# Reshaping a minibinder against a CMD domain protein

The starting design was a 74-residue helical minibinder set against a CMD domain protein of the Avi_7170 family, from Hyphomicrobiales.

Target sequence: MTDVSATLVAKLAHLRPTDEVVRALAQRAELVALSDASAEAVLAPEDPGGLPHAVRGIIAVRASERLGDETMKDHYYQRFTTCDDWYDHAGLADPDTFSGDERLDALLRHADRLIAAPKTATREHVEALKAAGVAEADIVRLAELCAFLGYQSRLVIGLRLMKTSMEKSA

Starting design: MRRRLGDFKSKAELAAFLERGLSDPTPEEEEELEEVIKEAIREGKIGDLIAAAAYLGAEEAKKRFPKRYKKIFR

Co-folded model of the target and the binder:
């Protein structure tokens, strides 16, 4: 039996075991487990390709900052510090900073765009990534990571709102 | 026209509605979402809203865990 109050989604949504929304979430325990597993799949895949775990980690930190979610930011920063070579990228936690490396900065700019305005990706944006040396497979990996982070933010915000709404209705 | 919980004919349609209300909504969109949530509370359907919210971006889960994904989003 999965304790949904101990899951990542519940932690990010500030859920306590006594919150009424936890009973509804428990009816969807497989969904919560899937969401947590999806976070692992996009942040720490066995085969990261051209997106190393530390790069995925710093992208998640930047995304959390851009989304304005301090709880996600704290979580992803702590996770990021467990990655090999995390220290090499720590200065990039501020989304207004860049490394000076053409390929990495192209990845960061594209990730920032996908988080801020997810439906705006164009052929020109993809060509700019290729011109900076980003393989097509890594463009897909980056898009999947950013889509997940946006989805996780929306799920978490929705759970916080449902929690508050159930408390007012009770 | 204000949407009600019963107006959504698919999980994808409900998910699109939730995305608008959860992503930088206008005041009207926010108010409409709150009413749908209140209706879901009355009808015991908060779990359906949770599932719809999760539907939006679970592409990696669909690829990596297809049997669990199908079970959740059936």
């Amino acid at each position: 039996m999965t304790d949904v109050s101990a899951t990542l989604v519940a932690k990010l949504a500030h859920l306590r075991p006594t919150d009424e929304v936890v009973r509804a979430l428990a009816q969807r325990a497989e969904l919560v487990a899937l969401s947590d597993a999806s976070a692992e799949a996009v942040l720490a895949p066995e085969d990261p390709g051209g997106l190393p775990h530390a790069v995925r980690g710093i992208i998640a930190v930047r995304a959390s900052e851009r989304l304005g979610d301090e709880t996600m930011k704290d979580h992803y920063y702590q996770r990021f510090t467990t990655c090999d070579d995390w220290y090499d990228h720590a200065g990039l936690a501020d989304p207004d900073t860049f490394s000076g490396d053409e390929r990495l900065d192209a990845l960061l700019r594209h990730a920032d765009r996908l988080i801020a305005a997810p439906k705006t990706a164009t052929r020109e944006h993809v060509e700019a990534l290729k011109a900076a040396g980003v393989a097509e497979a890594d463009i897909v990996r980056l898009a999947e990571l950013c889509a997940f982070l946006g989805y996780q933010s929306r799920l978490v915000i929705g759970l916080r709102l449902m929690k508050t709404s159930m408390e007012k209705s009770a | 026209m204000r949407r009600r919980l019963g107006d959504f004919k698919s999980k994808a349609e409900l998910a699109a509605f939730l995305e608008r209300g959860l992503s930088d909504p206008t005041p009207e969109e926010e108010e409409e979402l709150e009413e749908v949530i209140k209706e879901a509370i009355r009808e015991g359907k908060i779990g359906d809203l949770i599932a719809a919210a999760a539907y939006l971006g679970a592409e990696e889960a669909k690829k990596r865990f297809p049997k669990r994904y199908k079970k959740i989003f059936r």

The binder's first two helices lay along the target helix running through R154, L161, M162 and S169. Its third helix placed I50 among target A24, L25, L159 and M162, and paired D48 with target R28. A trailing loop rested near target L31 and L34.

All structures and outcomes described here were computed, with each design judged at its predicted interface, and none was measured. Each variant was made from the best design so far, called the template.

## 1. S23Y and R68F

Binder loop residues S23 and R68 only grazed the target, the first at R154 and the second at E30, A33 and L34. The binder bearing S23Y and R68F was predicted to underperform the template. It could not be placed reliably, leaving the effect of each aromatic ring unclear.

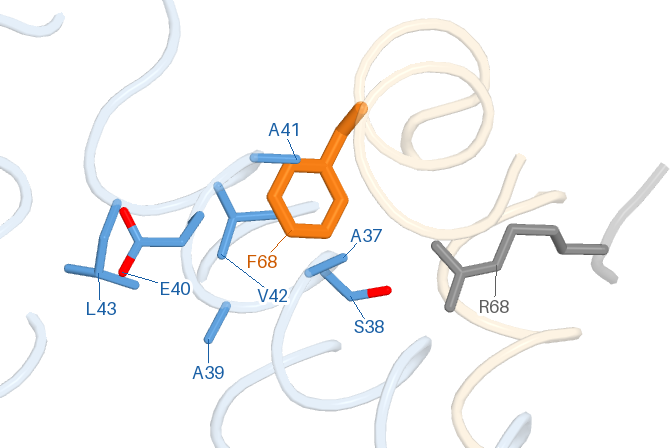
R68F laid onto the starting pose near target A37 to L43, with the old side chain gray, the new one orange and target residues blue. Throughout, dashed lines are the polar contacts of just the one model drawn; the description keeps to bonds found in a majority of the models.

## 2. I37F and F65I

Binder I37, in helix 2, lay against target L161 and M162, while loop residue F65 covered target L34 and A37. The variant was predicted to associate less readily than the template. No dependable pose emerged. Both positions stayed hydrophobic, so side-chain shape may have mattered.

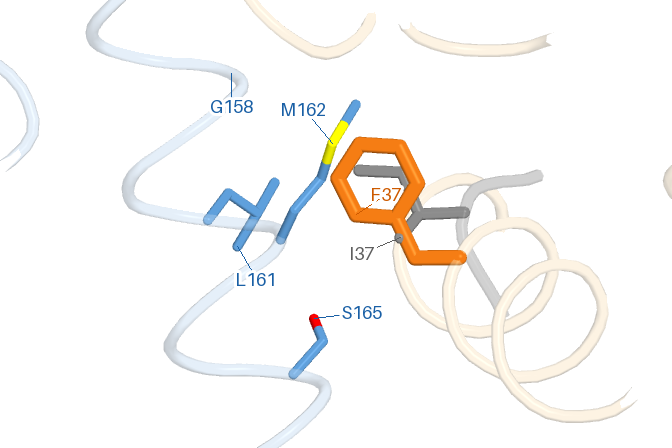
I37F beside target G158, L161, M162 and S165.

## 3. E19M and R64E

In helix 1, binder E19 leaned on target R154; binder R64 had no lasting partner. Against the template, these replacements were predicted to make a poorer binder. Its placement was uncertain, so neither the lost charge nor the reversed one could be blamed.

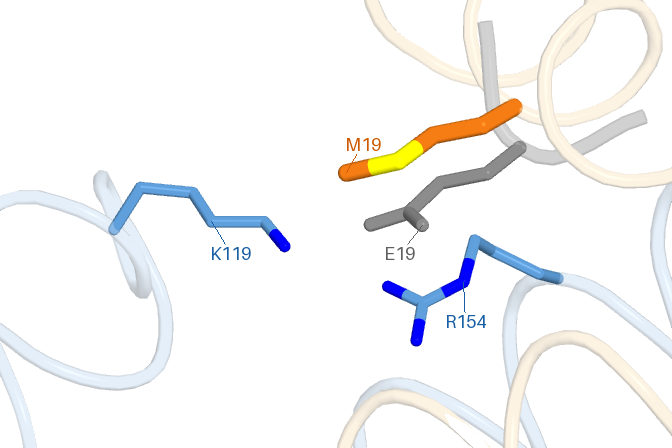
E19M near target K119 and R154.

## 4. E34N

Binder E34, in helix 2, brushed target L161. The binder bearing E34N underperformed the template in the prediction and found no clear pose. Asparagine suits helices less well than glutamate, which may have mattered more than that faint contact.

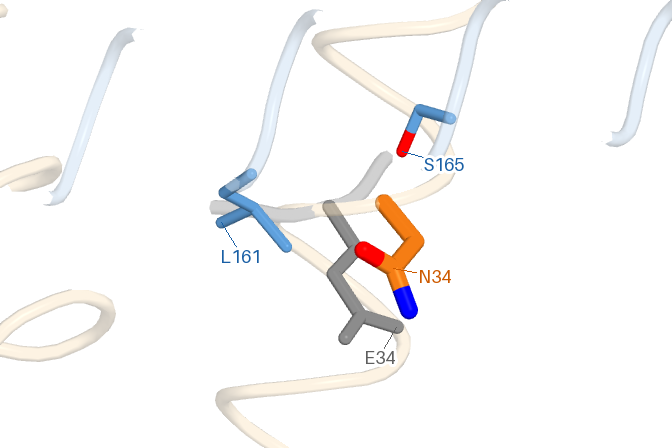
E34N near target L161 and S165.

## 5. I50W and A54M

In helix 3, binder I50 occupied the hydrophobic patch around target L25 and L159, and binder A54 met target L31 and Y151. The modelled variant associated less readily than the template. It lacked a reliable pose, perhaps because one or both larger side chains crowded the interface.

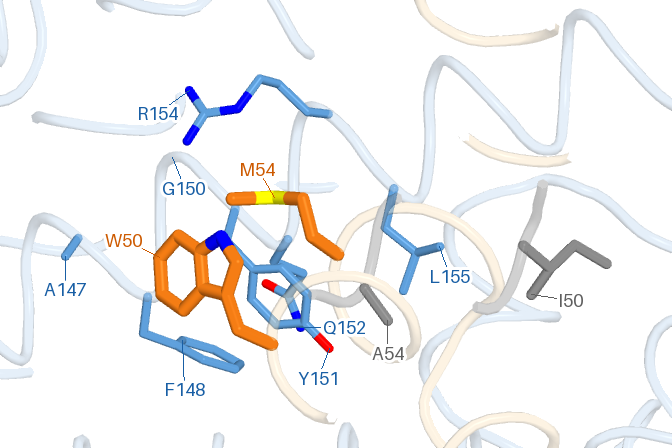
I50W and A54M laid onto the starting pose near target Y151, R154 and L155.

## 6. I37V and K63R

Binder I37 contacted target L161 and M162, and K63, in helix 3, formed a salt bridge with target E144. Relative to the template, the pair was predicted to weaken binding. Both replacements were conservative, and no trustworthy structure was available to explain the loss.

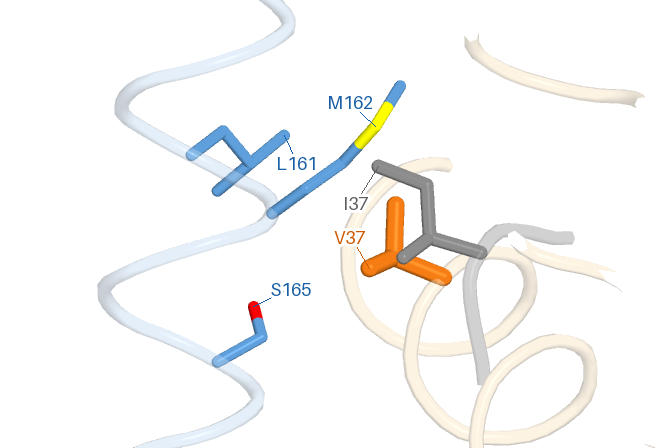
I37V beside target L161, M162 and S165.

## 7. L22V and K71R

Binder L22, in helix 1, nestled against target R154, I157 and G158, whereas loop residue K71 made no regular contact. The binder bearing both replacements was predicted to fall behind the template. Its pose was unresolved, though valine may have been too short to replace leucine.

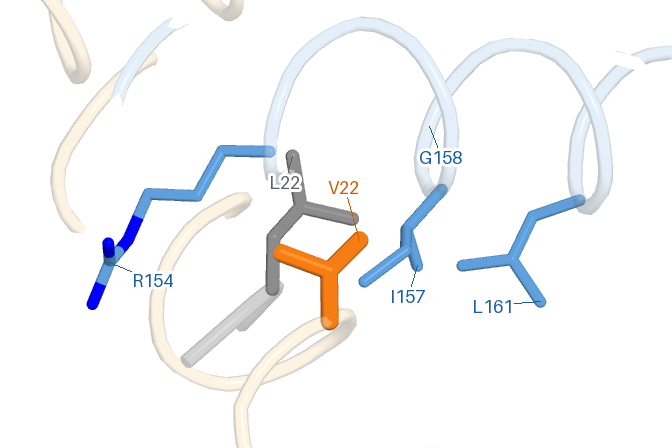
L22V near target R154, I157, G158 and L161.

## 8. A61P

Binder A61, late in helix 3, touched target L34. The variant was predicted to associate about as readily as the template. Proline kept that contact and seemed tolerated, but the starting design remained the template.

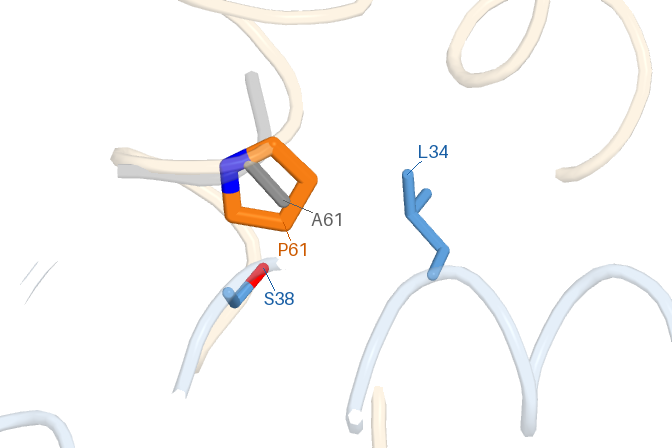
A61P near target L34 and S38.

## 9. E60P

Binder E60, also in helix 3, rested on target A41 and V42, close to the like charge of target E144. Against the template, E60P was predicted to yield a better binder. Proline still met target V42, and binder R64 gained contact with target A41. Relief of charge repulsion was a likely reason, and E60P was carried forward.

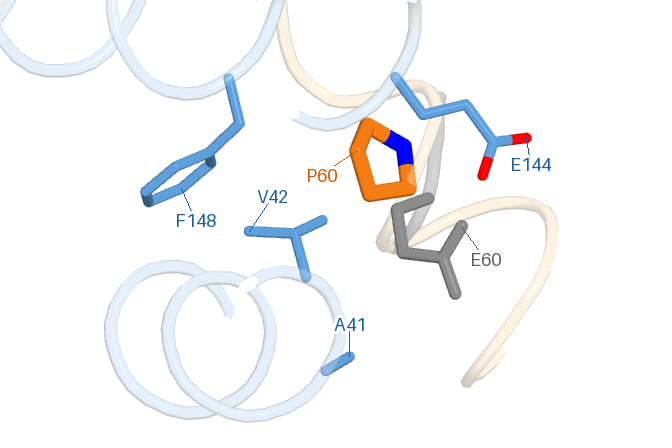
E60P among target A41, V42, E144 and F148.

## 10. K38R and I41Y

In helix 2, binder K38 had no consistent partner, while I41 lay on target S165 and M166. The binder bearing K38R and I41Y was predicted to outperform the template, and replaced it.

Binder Y41 hydrogen-bonded to target E20 and pressed against target E20, M166 and S169; binder R38 merely skimmed target S165 and S169. Binder E34 and I37 gained contact with target L161 and S165, respectively, while binder I46 and L49 lost target M162. Tyrosine's combination of ring and hydroxyl plausibly helped, although neither replacement was tested alone.

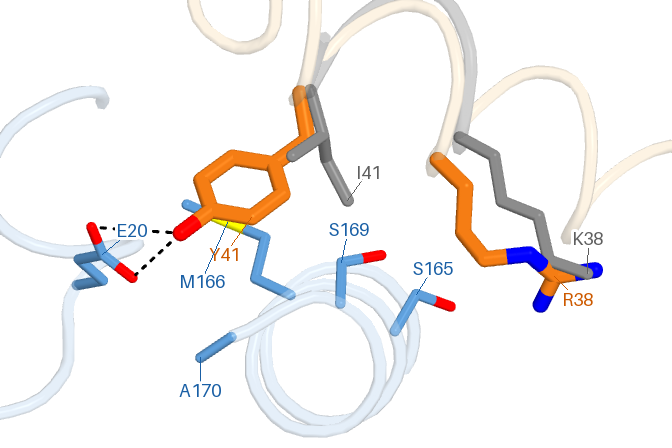
I41Y and K38R near target E20, S165, M166 and S169.

## 11. G47D and F65R

Binder G47, in helix 3, made a backbone hydrogen bond to target R28, and binder F65 covered target L34, A37 and A41. The variant was predicted to associate more readily than the template, so both replacements were kept.

Binder D47 retained the hydrogen bond, added a salt bridge to target R28, and reached target A24 and Q27. The pose shifted, bringing binder L49 onto target M162 and binder A51 onto target R28. Binder R65 had no stable partner, and binder A61, K63 and R64 lost their contacts. A closer fit around target R28 may have outweighed those losses, though either replacement could have driven the shift.

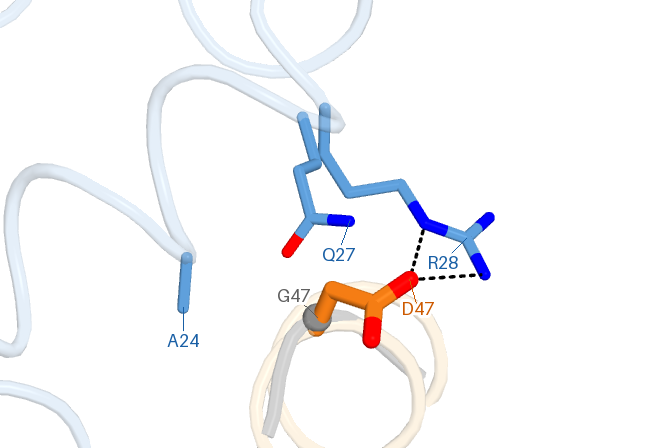
G47D beside target A24, Q27 and R28.

## 12. L33A and I50V

Binder L33, in helix 2, leaned on target L161, while binder I50 still contacted target A24, L25, L159 and M162. Against the template, the pair was predicted to leave a far poorer binder. No convincing pose remained, suggesting that trimming both side chains removed too much hydrophobic surface.

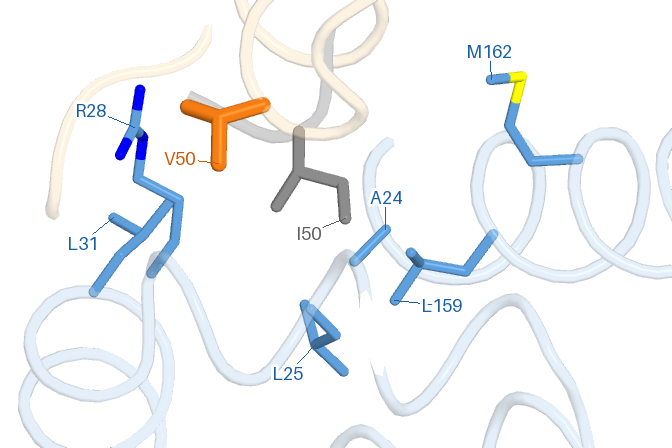
I50V among target A24, L25, L159 and M162.

## 13. A53V

Binder A53, in helix 3, just reached target Y151 and L155. The binder bearing A53V outperformed the template in the prediction and took its place. Valine settled against target L155, its extra methyl groups probably filling space that alanine had left open.

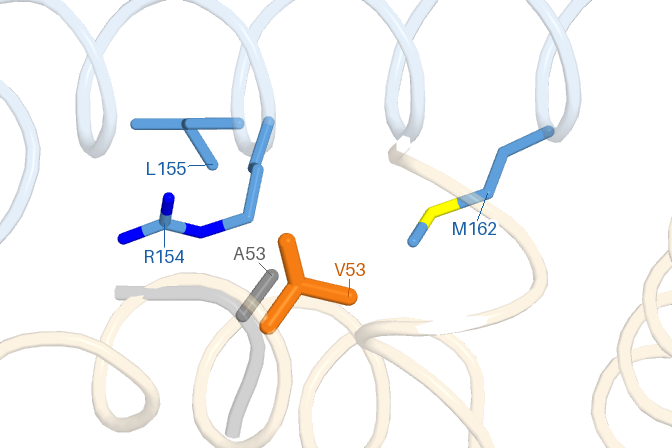
A53V near target R154, L155 and M162.

## 14. I50V and A51G

Binder I50 sat in its hydrophobic patch, and neighbouring A51 touched target R28. The variant was predicted to associate far less readily than the template.

Valine kept the same partners, but glycine scarcely reached target R28. Binder D48 lost its salt bridge to that arginine and binder I46 left target A24, although binder V53, A54 and Y55 gained contacts. Glycine may have loosened the helix, or valine may have fitted less snugly; I50V was never tried alone.

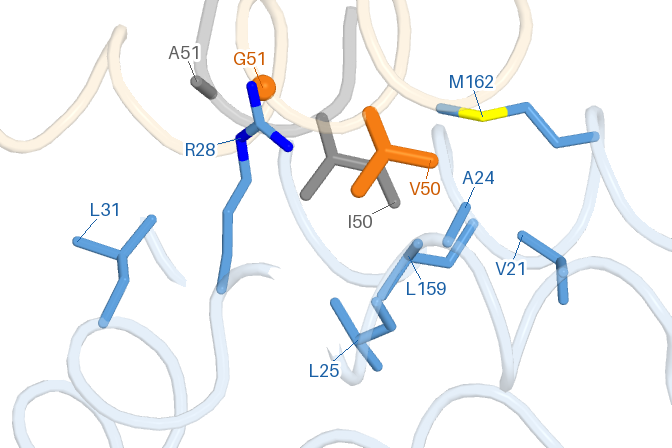
I50V and A51G near target A24, L25, R28 and M162.

## 15. G21I and L56A

Binder G21, in helix 1, had no persistent target contact, and L56, in helix 3, grazed target R154. Compared with the template, the replacements were predicted to weaken binding greatly. Neither position changed partners, while binder E34 gained a salt bridge to target K168 and binder V53 met target M162. The contacts did not explain the decline.

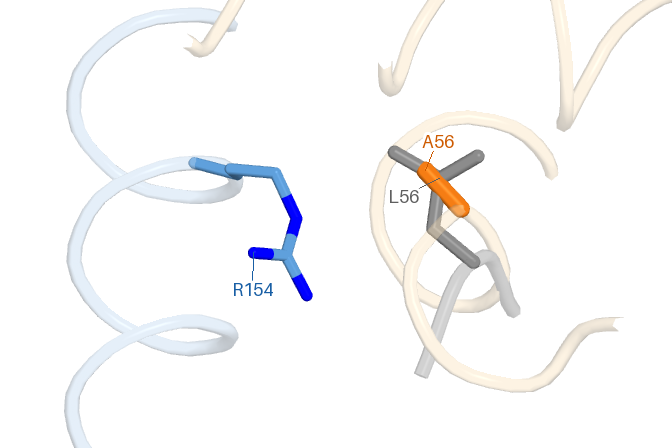
L56A near target R154.

## 16. G57A

Binder G57, in helix 3, made no sustained contact with the target. The binder bearing G57A was predicted to fall far short of the template. Alanine touched target Y151, but the pose moved and binder L22 lost target R154. Even one methyl group may have wedged the surfaces out of alignment.

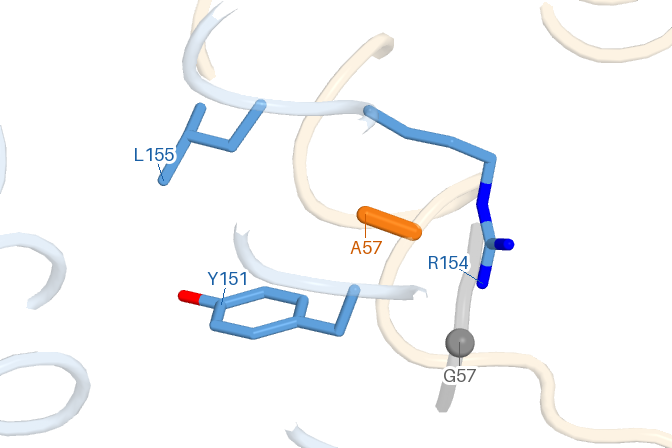
G57A near target Y151, R154 and L155.

## 17. I37Y

Binder I37 now lay against target L161, M162 and S165. The variant was predicted to associate much less readily than the template and could not be positioned reliably. Tyrosine was probably too bulky or polar here. Phenylalanine and valine had also fared worse, albeit alongside other replacements, hinting at a preference for isoleucine's size and shape.

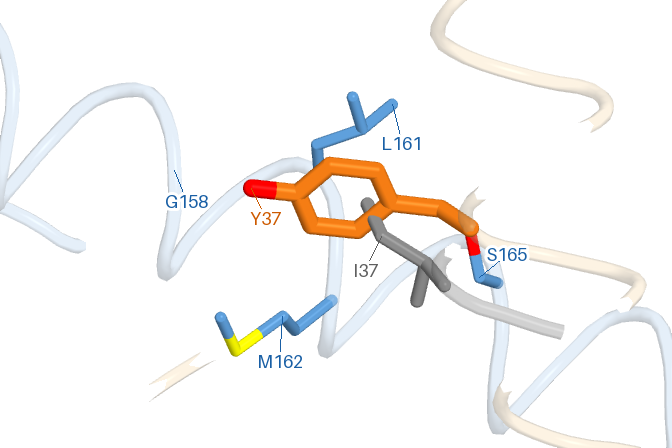
I37Y beside target G158, L161, M162 and S165.

## The final design

The best design was variant 13, carrying K38R, I41Y, G47D, A53V, E60P and F65R. It was predicted to bind far better than the start, with a confidently modelled interface.

Final sequence: MRRRLGDFKSKAELAAFLERGLSDPTPEEEEELEEVIREAYREGKIDDLIAAVAYLGAEPAKKRRPKRYKKIFR

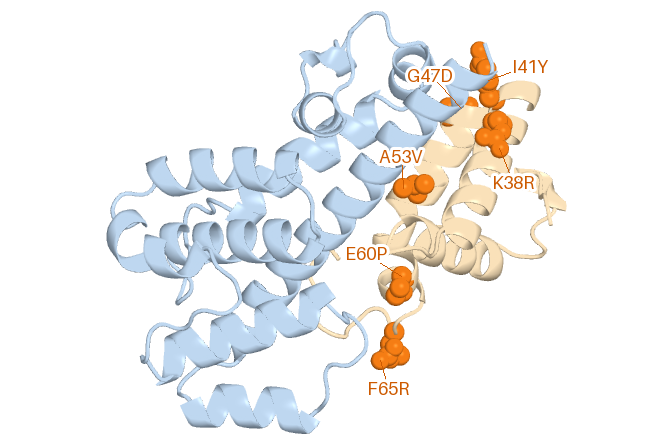
The final complex, with the target pale blue, the binder pale orange and side chains that differ from the start as orange spheres.

## What this target wants from a binder

The predictions favored an aliphatic centre: binder L22 against target R154 and I157, binder L33 and I37 against target L161, and binder L49 and I50 around target M162. Valine at binder position 53 suited target L155, with binder A54 beside target L31.

Around that centre, they favored matching polar groups. Binder D47 and D48 paired with target R28, binder E19 paired with target K119, and binder Y41 hydrogen-bonded to target E20 while covering target M166. Proline was preferred to glutamate at binder position 60, which began near target E144, and hydrophobic contact from binder position 65 appeared dispensable alongside G47D.

The predictions disfavored tyrosine at binder position 37, asparagine at 34 and alanine in place of G57. Paired replacements also argued, less conclusively, against resizing binder I50, enlarging G21 or A54, or trimming L22, L33, A51 or L56.